# Substitutions in a nanobody against a Neisseriales response regulator

The target was a response regulator receiver domain-containing protein from Neisseriales: MSKQVLIVDDSRVSRMLARAYLEESRPDWQFFEASCGEDAIALVQKEAIELVTLDVNMPGMSGLAAGEQILRLRPKAQVVVLSANVQSSVRQRAESLGMQFLQKPITESTIARLLELVEGT

The starting binder was a 116-residue nanobody: QLQLVESGGGLVQAGGSMRLSCAASGSSSFIFGGWHRQAPGKQRELVAAIVLRFTYYDDSVKGRFTISRDNTKNTVYLQMNSLKVEDTAVYYCARRPKDNPGKPYWGQGTQVTVSS

This is the structural model for those sequences.
Amino acid sequence: MSKQVLIVDDSRVSRMLARAYLEESRPDWQFFEASCGEDAIALVQKEAIELVTLDVNMPGMSGLAAGEQILRLRPKAQVVVLSANVQSSVRQRAESLGMQFLQKPITESTIARLLELVEGT
Amino acid sequence: QLQLVESGGGLVQAGGSMRLSCAASGSSSFIFGGWHRQAPGKQRELVAAIVLRFTYYDDSVKGRFTISRDNTKNTVYLQMNSLKVEDTAVYYCARRPKDNPGKPYWGQGTQVTVSS
Repeated sequence: MSKQVLIVDDSRVSRMLARAYLEESRPDWQFFEASCGEDAIALVQKEAIELVTLDVNMPGMSGLAAGEQILRLRPKAQVVVLSANVQSSVRQRAESLGMQFLQKPITESTIARLLELVEGT
Repeated sequence: QLQLVESGGGLVQAGGSMRLSCAASGSSSFIFGGWHRQAPGKQRELVAAIVLRFTYYDDSVKGRFTISRDNTKNTVYLQMNSLKVEDTAVYYCARRPKDNPGKPYWGQGTQVTVSS
């Protein structure tokens, strides 16, 4: 199934890696990018975004704060936060806010897990 | 052990061309190949990258620089045309393994000097 996907990370290299892995696996998906939470929220207001991947640690608005606002704007969207931090408190907070959690770095296995979460298989 | 061998670089007159090479030793498979540059007193910045079939160029080099790769030689190239004095910098190759892309490997750095 084709999806409208927003990749949010302040690192251009990280966005390039995530997009490349996802597009290799799902070439029919459409991708949008944002470098901060504020720009991500603005994009969600303009586009029918179905999946958001969010880096937790960004300058300014945190990924958790951005994800919470995105879910208010698009309650049916799936938000997956990405964090290098393995502490359970970050995961628990993300999940309590209605987001799913995956650990960085982005690898083939990370993307396989993402696809399982969002496609239900 | 994985090592990156950069070659190319040196002094070139403005308007000239130069090609940088970045060969990886061993049989490692890479997801990312790219070039960063650092001018005196400035931060290192991404200039060009190739990730799978996708390329990126900084706005300051679009139309002048071309990144490419040869997987049989495990090498990434940066063709630099219409060089400007502002392109003067140390150029660093960066490669990221497919199975561990969070850990970049860096070349030693190659000086490119563009004279007016």

Residues are numbered sequentially along each chain, not by an antibody scheme. Every structure here, and every gain, loss or tie, was computed rather than measured.

The site was mostly helical. The target's Val13, Met16, Leu17, Ala20 and Tyr21 offered a largely hydrophobic surface, accompanied by charged Arg12, Arg19, Glu23 and Glu24 and a loop running from Pro105 to Thr107. The starting nanobody met it with Ile31 and Phe32 from CDR1; Ala49, Val51, Leu52, Arg53, Phe54 and Tyr56 from CDR2; and Arg96, Lys98 and Pro101 from CDR3. Each mutant was built on, and compared with, the best design so far: the incumbent.

Mutant 1. The outcome of F54V/T55I, in CDR2, was a predicted gain in binding. Phe54 had rested on the target's Ala20 and Glu23, whereas valine lay against Met16, Arg19 and Ala20. Thr55 had made no lasting contact, and isoleucine only grazed the target's Met16. A compact hydrophobic side chain at 54 may have fitted this helix better, though neither substitution was tested alone. Both were carried forward.

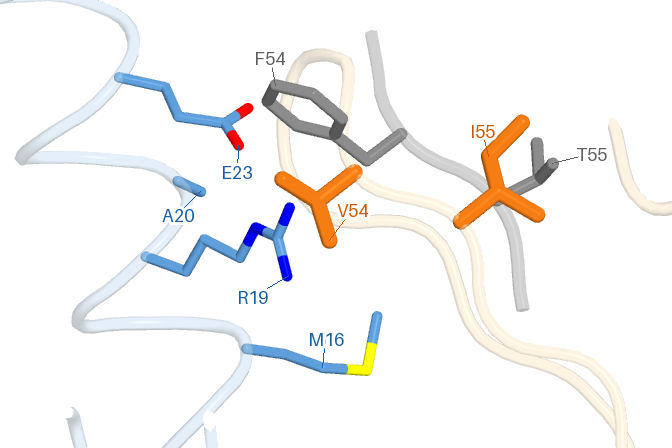
F54V/T55I, with old side chains in gray, new ones in orange, and the target's Met16, Arg19, Ala20 and Glu23 in blue. The close-ups each come from a single predicted structure, whose polar contacts are dashed; the text goes by what most predictions agree on, which may be fewer bonds.

Mutant 2. For V54I, predicted affinity went down. Isoleucine reached the same target residues as valine, Met16, Arg19 and Ala20, so the contacts did not explain the drop. Perhaps the spot had little room for an extra carbon. Valine stayed.

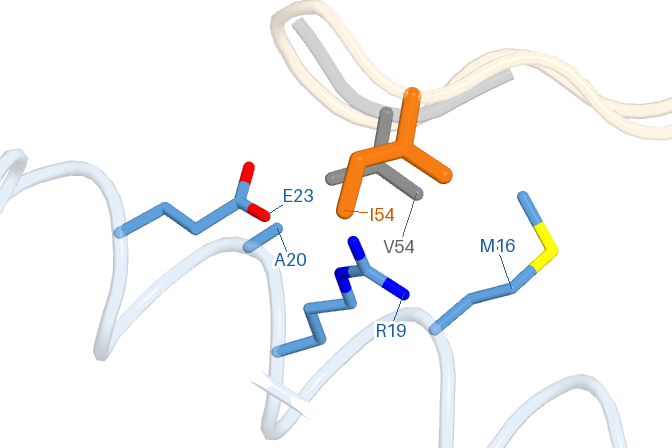
V54I beside the target's Met16, Arg19, Ala20 and Glu23.

Mutant 3. The binder bearing Y56I, in CDR2, was predicted to stick less well than the incumbent. Like tyrosine, isoleucine lay against the target's Arg12 and Met16. Elsewhere, binder Leu52 picked up target Tyr21, while binder Val54 lost target Arg19. Aromatic rings pair well with arginine's flat guanidinium group and methionine's sulfur, which a branched aliphatic chain may have failed to match. Tyrosine was retained.

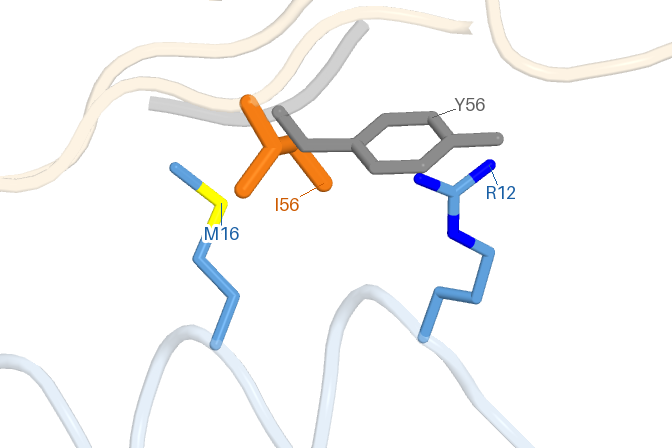
Y56I with the target's Arg12 and Met16.

Mutant 4. F32L/V54E, spanning CDR1 and CDR2, made for a far looser binder in the prediction and was dropped. Phe32 had covered the target's Val13, and Val54 its Met16, Arg19 and Ala20, but the mutant could not be placed reliably on the target. Although glutamate could in principle pair with that arginine, burying a charge against methionine and alanine may have been costly. The share due to F32L was unknown.

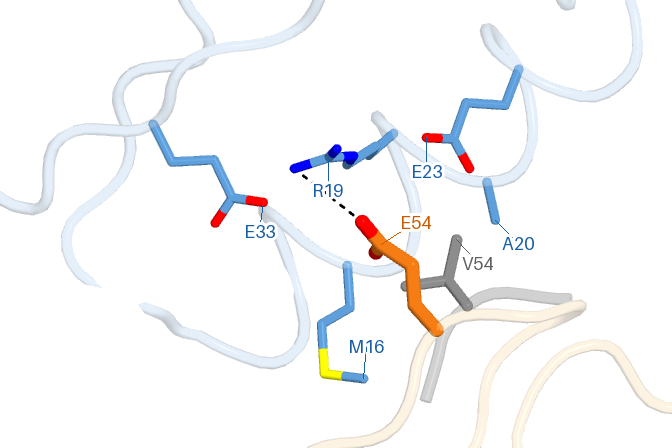
V54E with the target's Met16, Arg19, Ala20, Glu23 and Glu33.

Mutant 5. Next came V51L, in CDR2. Modelled binding was greatly diminished by it. Leucine kept valine's target partners, Met16, Leu17 and Ala20, but binder Ile31 came away from target Leu17, and binder Val54 from target Arg19. The longer side chain plausibly acted as a wedge, holding its neighbours off the helix. The incumbent stood.

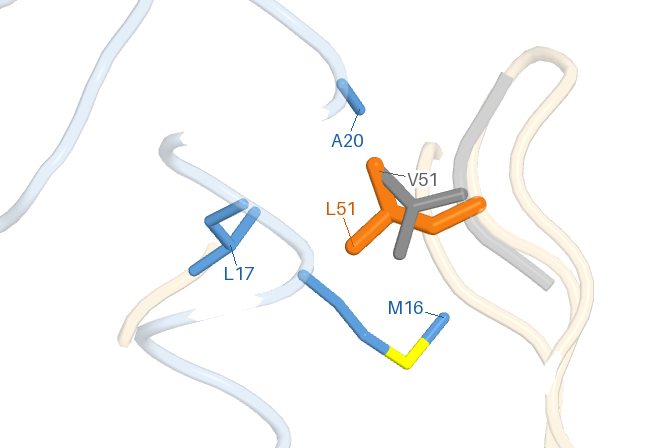
V51L beside the target's Met16, Leu17 and Ala20.

Mutant 6. The result of Y56Q was a predicted loss of binding. Glutamine still met the target's Met16 but gave up tyrosine's contact with Arg12. A flexible polar side chain seemed a poor replacement for the broad face of a ring, and it was not kept.

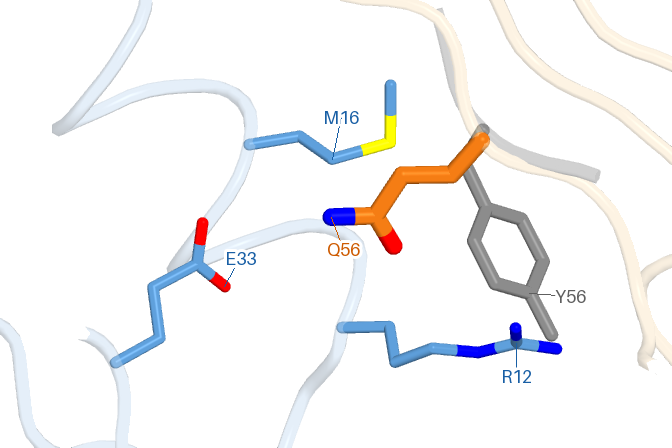
Y56Q with the target's Arg12, Met16 and Glu33.

Mutant 7. With V51W/R96Y, in CDR2 and CDR3, computed affinity fell sharply. Val51 had nestled among the target's Met16, Leu17 and Ala20, and binder Arg96 had leaned on target Val13. No trustworthy arrangement of the mutant complex emerged. Tryptophan probably overfilled a space where even leucine had fared badly, although R96Y may have contributed. Both were discarded.

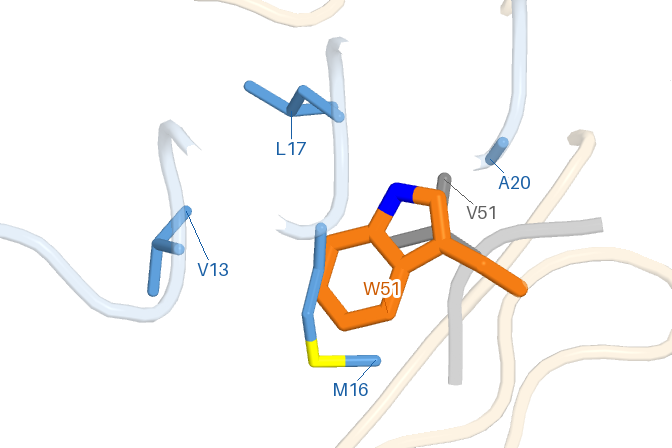
V51W with the target's Val13, Met16, Leu17 and Ala20.

Mutant 8. The nanobody carrying F32L/R96I was expected to hold the target less well than the incumbent. Leucine preserved the phenylalanine's contact with target Val13, but isoleucine only brushed that residue, where arginine had lain against it. Binder Pro101 also lost target Leu17. The smaller side chains may together have left this hydrophobic patch less covered. Neither was adopted.

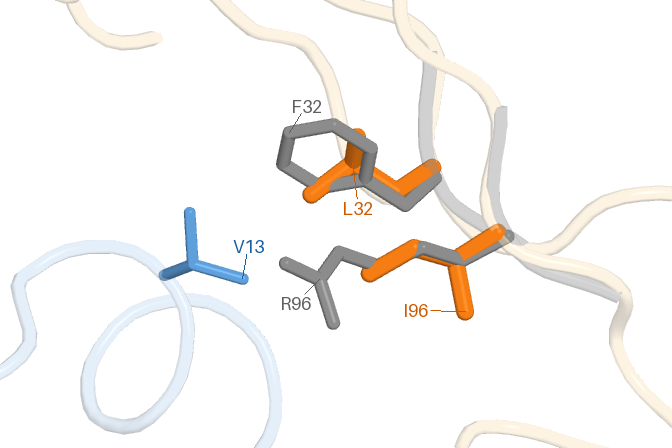
F32L/R96I around the target's Val13.

Mutant 9. K98A, in CDR3, made the nanobody a tighter binder by prediction. Lys98 had formed a backbone hydrogen bond to the target's Tyr21 in the starting design, but in the incumbent it only skimmed Tyr21 and Glu108. Alanine likewise made only glancing contact, with target Tyr21 and Thr107. The additions came elsewhere: binder Leu52 settled on target Tyr21, and binder Pro101 on target Pro105. Removing a long, little-used side chain may have let the loops seat more closely. This mutant became the incumbent.

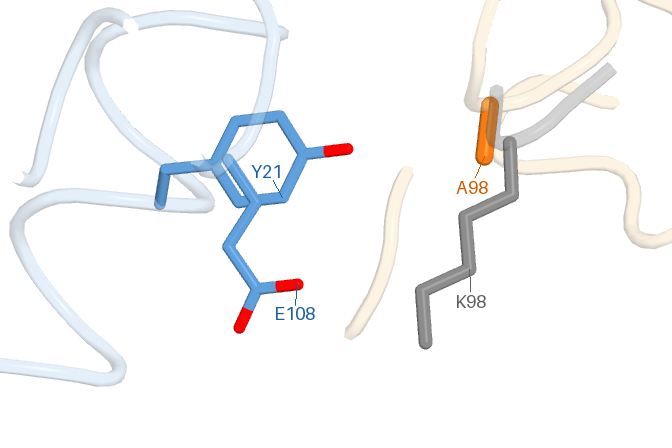
K98A near the target's Tyr21 and Glu108.

Mutant 10. Next came F32Y/D99E, in CDR1 and CDR3. Predicted binding was enhanced by the pair. Tyrosine sat on the target's Val13 as phenylalanine had, and glutamate, like aspartate, scarcely reached its Thr107. Binder Pro101 lost its own contact with that threonine. These contacts neither explained the gain nor showed which substitution mattered. Both were carried forward.

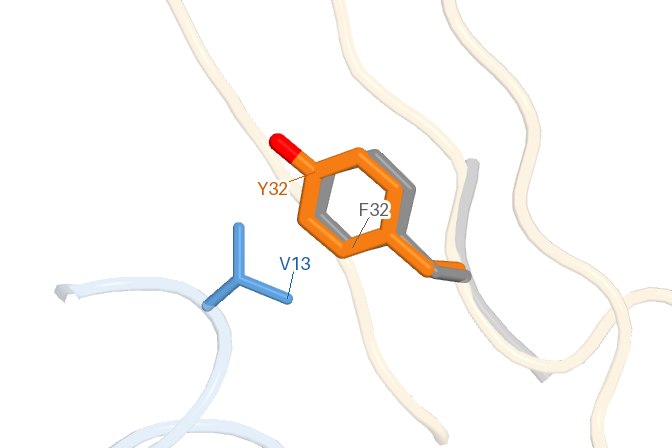
F32Y beside the target's Val13.

Mutant 11. The outcome of S29D/Y56W was no real change in predicted binding. Position 29, in CDR1, had no steady partner before or after, and tryptophan took over tyrosine's contacts with the target's Arg12 and Met16. This fitted the idea that binder position 56 needed an aromatic face more than tyrosine specifically. With nothing gained, the incumbent remained.

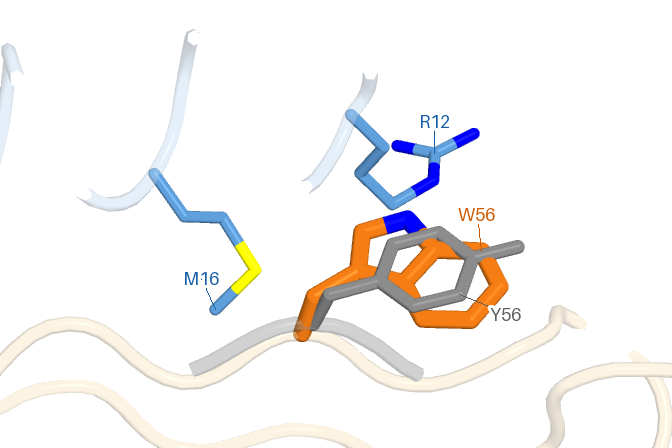
Y56W with the target's Arg12 and Met16.

Mutant 12. For P101I, in CDR3, predicted affinity dropped steeply. Proline had touched the target's Leu17 and Pro105, while isoleucine kept Leu17 and exchanged Pro105 for Val13. Proline restricts the backbone, so replacing it may have cost CDR3 its shape as well as this hold on the target's loop. Proline stayed.

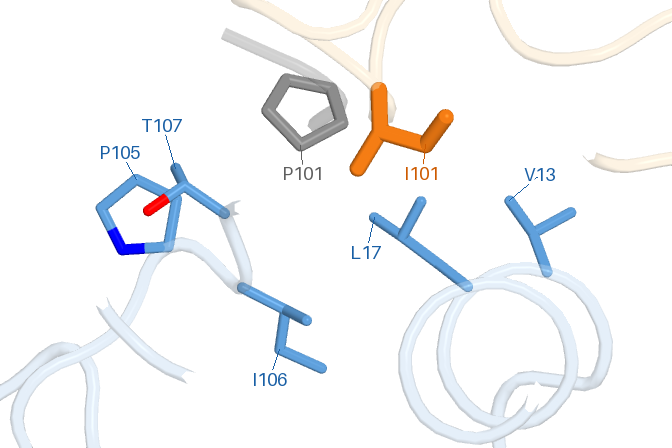
P101I with the target's Val13, Leu17, Pro105, Ile106 and Thr107.

Mutant 13. The binder bearing L52W/Y56N, both in CDR2, was modelled as sticking far worse than the incumbent. Tryptophan retained leucine's contacts with the target's Ala20, Tyr21 and Glu24. Asparagine stayed on target Met16 and hydrogen-bonded to target Arg12, which also gained a salt bridge with binder Asp58, plus packing and a backbone hydrogen bond with binder Leu46. However, binder Arg53 lost its salt bridge to target Glu24, and binder Val54 and Pro101 left target Arg19 and Pro105, respectively. The nanobody may have shifted, acquiring polar contacts that did not repay the losses. Neither substitution could be singled out, and neither was kept.

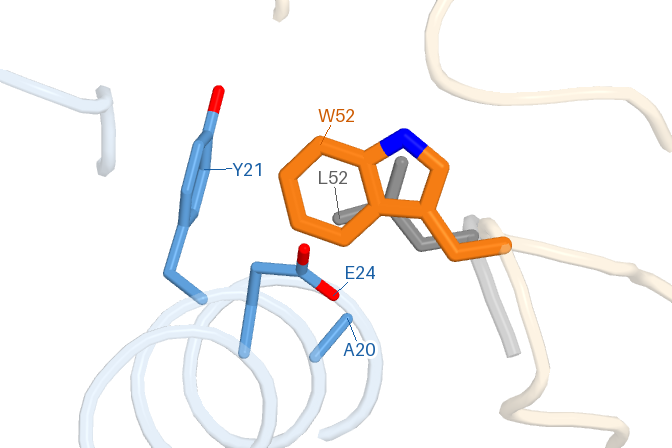
L52W beside the target's Ala20, Tyr21 and Glu24.

Mutant 14. A49L, in CDR2, was predicted to make a much looser binder and was set aside. Alanine had touched the target's Met16, and leucine reached Val13 as well. Yet binder Ile31 and Pro101 both lost target Leu17, and the latter traded target Pro105 for Thr107. As at binder position 51, added bulk appeared to pry other contacts apart.

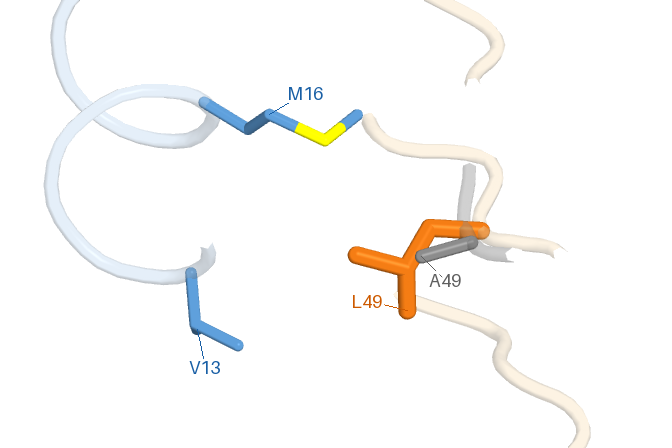
A49L with the target's Val13 and Met16.

Mutant 15. Next came I55T/Y56L. Computed binding was diminished by it. The restored threonine grazed the target's Met16 just as isoleucine had, and leucine met Arg12 and Met16 just as tyrosine had. The unchanged partners offered no explanation. Loss of the ring would fit the earlier results at 56, but the reversion at 55 could also have mattered. The incumbent stood.

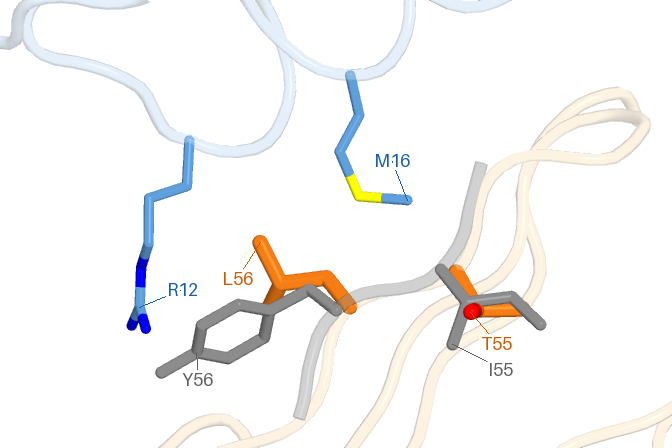
I55T/Y56L beside the target's Arg12 and Met16.

Mutant 16. The result of R53Y, in CDR2, was a large predicted loss of binding. Arginine had formed a salt bridge with the target's Glu23 at the start and with Glu24 in the incumbent. Tyrosine found no stable partner, and a regained contact between binder Pro101 and target Thr107 did not compensate. A positive charge seemed important beside these acidic residues, and arginine stayed.

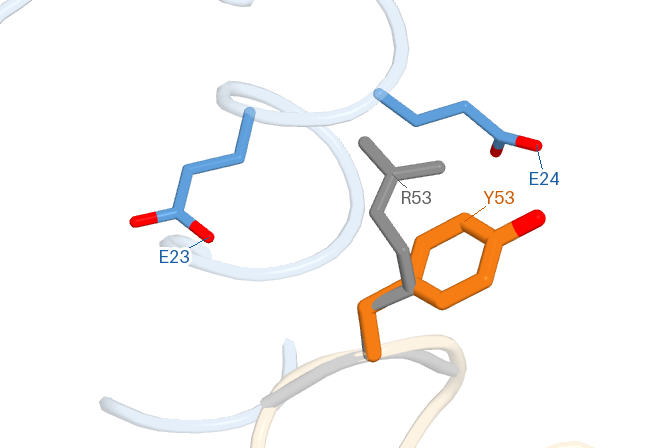
R53Y near the target's Glu23 and Glu24.

The best design overall was mutant 10, which carried F32Y/F54V/T55I/K98A/D99E. It was predicted to bind far better than the starting nanobody, with a confidently modelled interface.

Its sequence was: QLQLVESGGGLVQAGGSMRLSCAASGSSSFIYGGWHRQAPGKQRELVAAIVLRVIYYDDSVKGRFTISRDNTKNTVYLQMNSLKVEDTAVYYCARRPAENPGKPYWGQGTQVTVSS

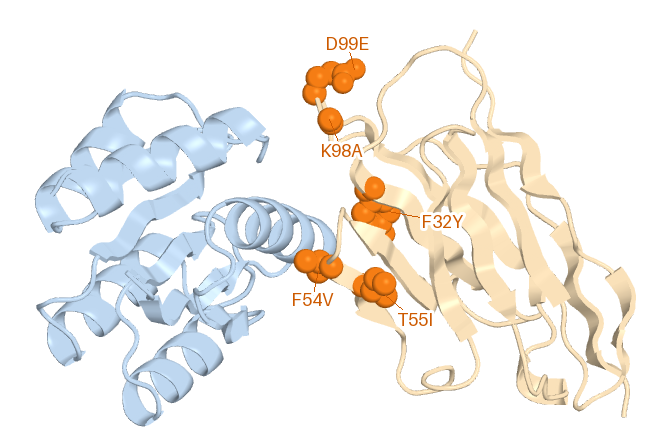
The final complex, with the target in pale blue, the binder in pale orange, and side chains that differ from the start as orange spheres.

For this target, the predictions favored a close hydrophobic fit over its Met16, Leu17 and Ala20, supplied by compact binder side chains: Ala49, Val51 and Val54. Around these, they favored an aromatic ring at binder position 56 against target Arg12 and Met16, arginine at 53 for target Glu24, and proline at 101 against target Leu17 and Pro105. Alanine was preferred to lysine at 98. In the final model, binder Tyr32 and Arg96 covered target Val13, and binder Ile31 and Leu52 met target Tyr21, though none of those positions was varied alone.

The predictions argued against extra bulk at binder positions 49, 51 and 54, and against giving up the ring at 56, the charge at 53 or the proline at 101. Less certainly, they also disfavored an acid at 54 and smaller side chains at both 32 and 96. Where new contacts came at the expense of several established ones, predicted binding fell.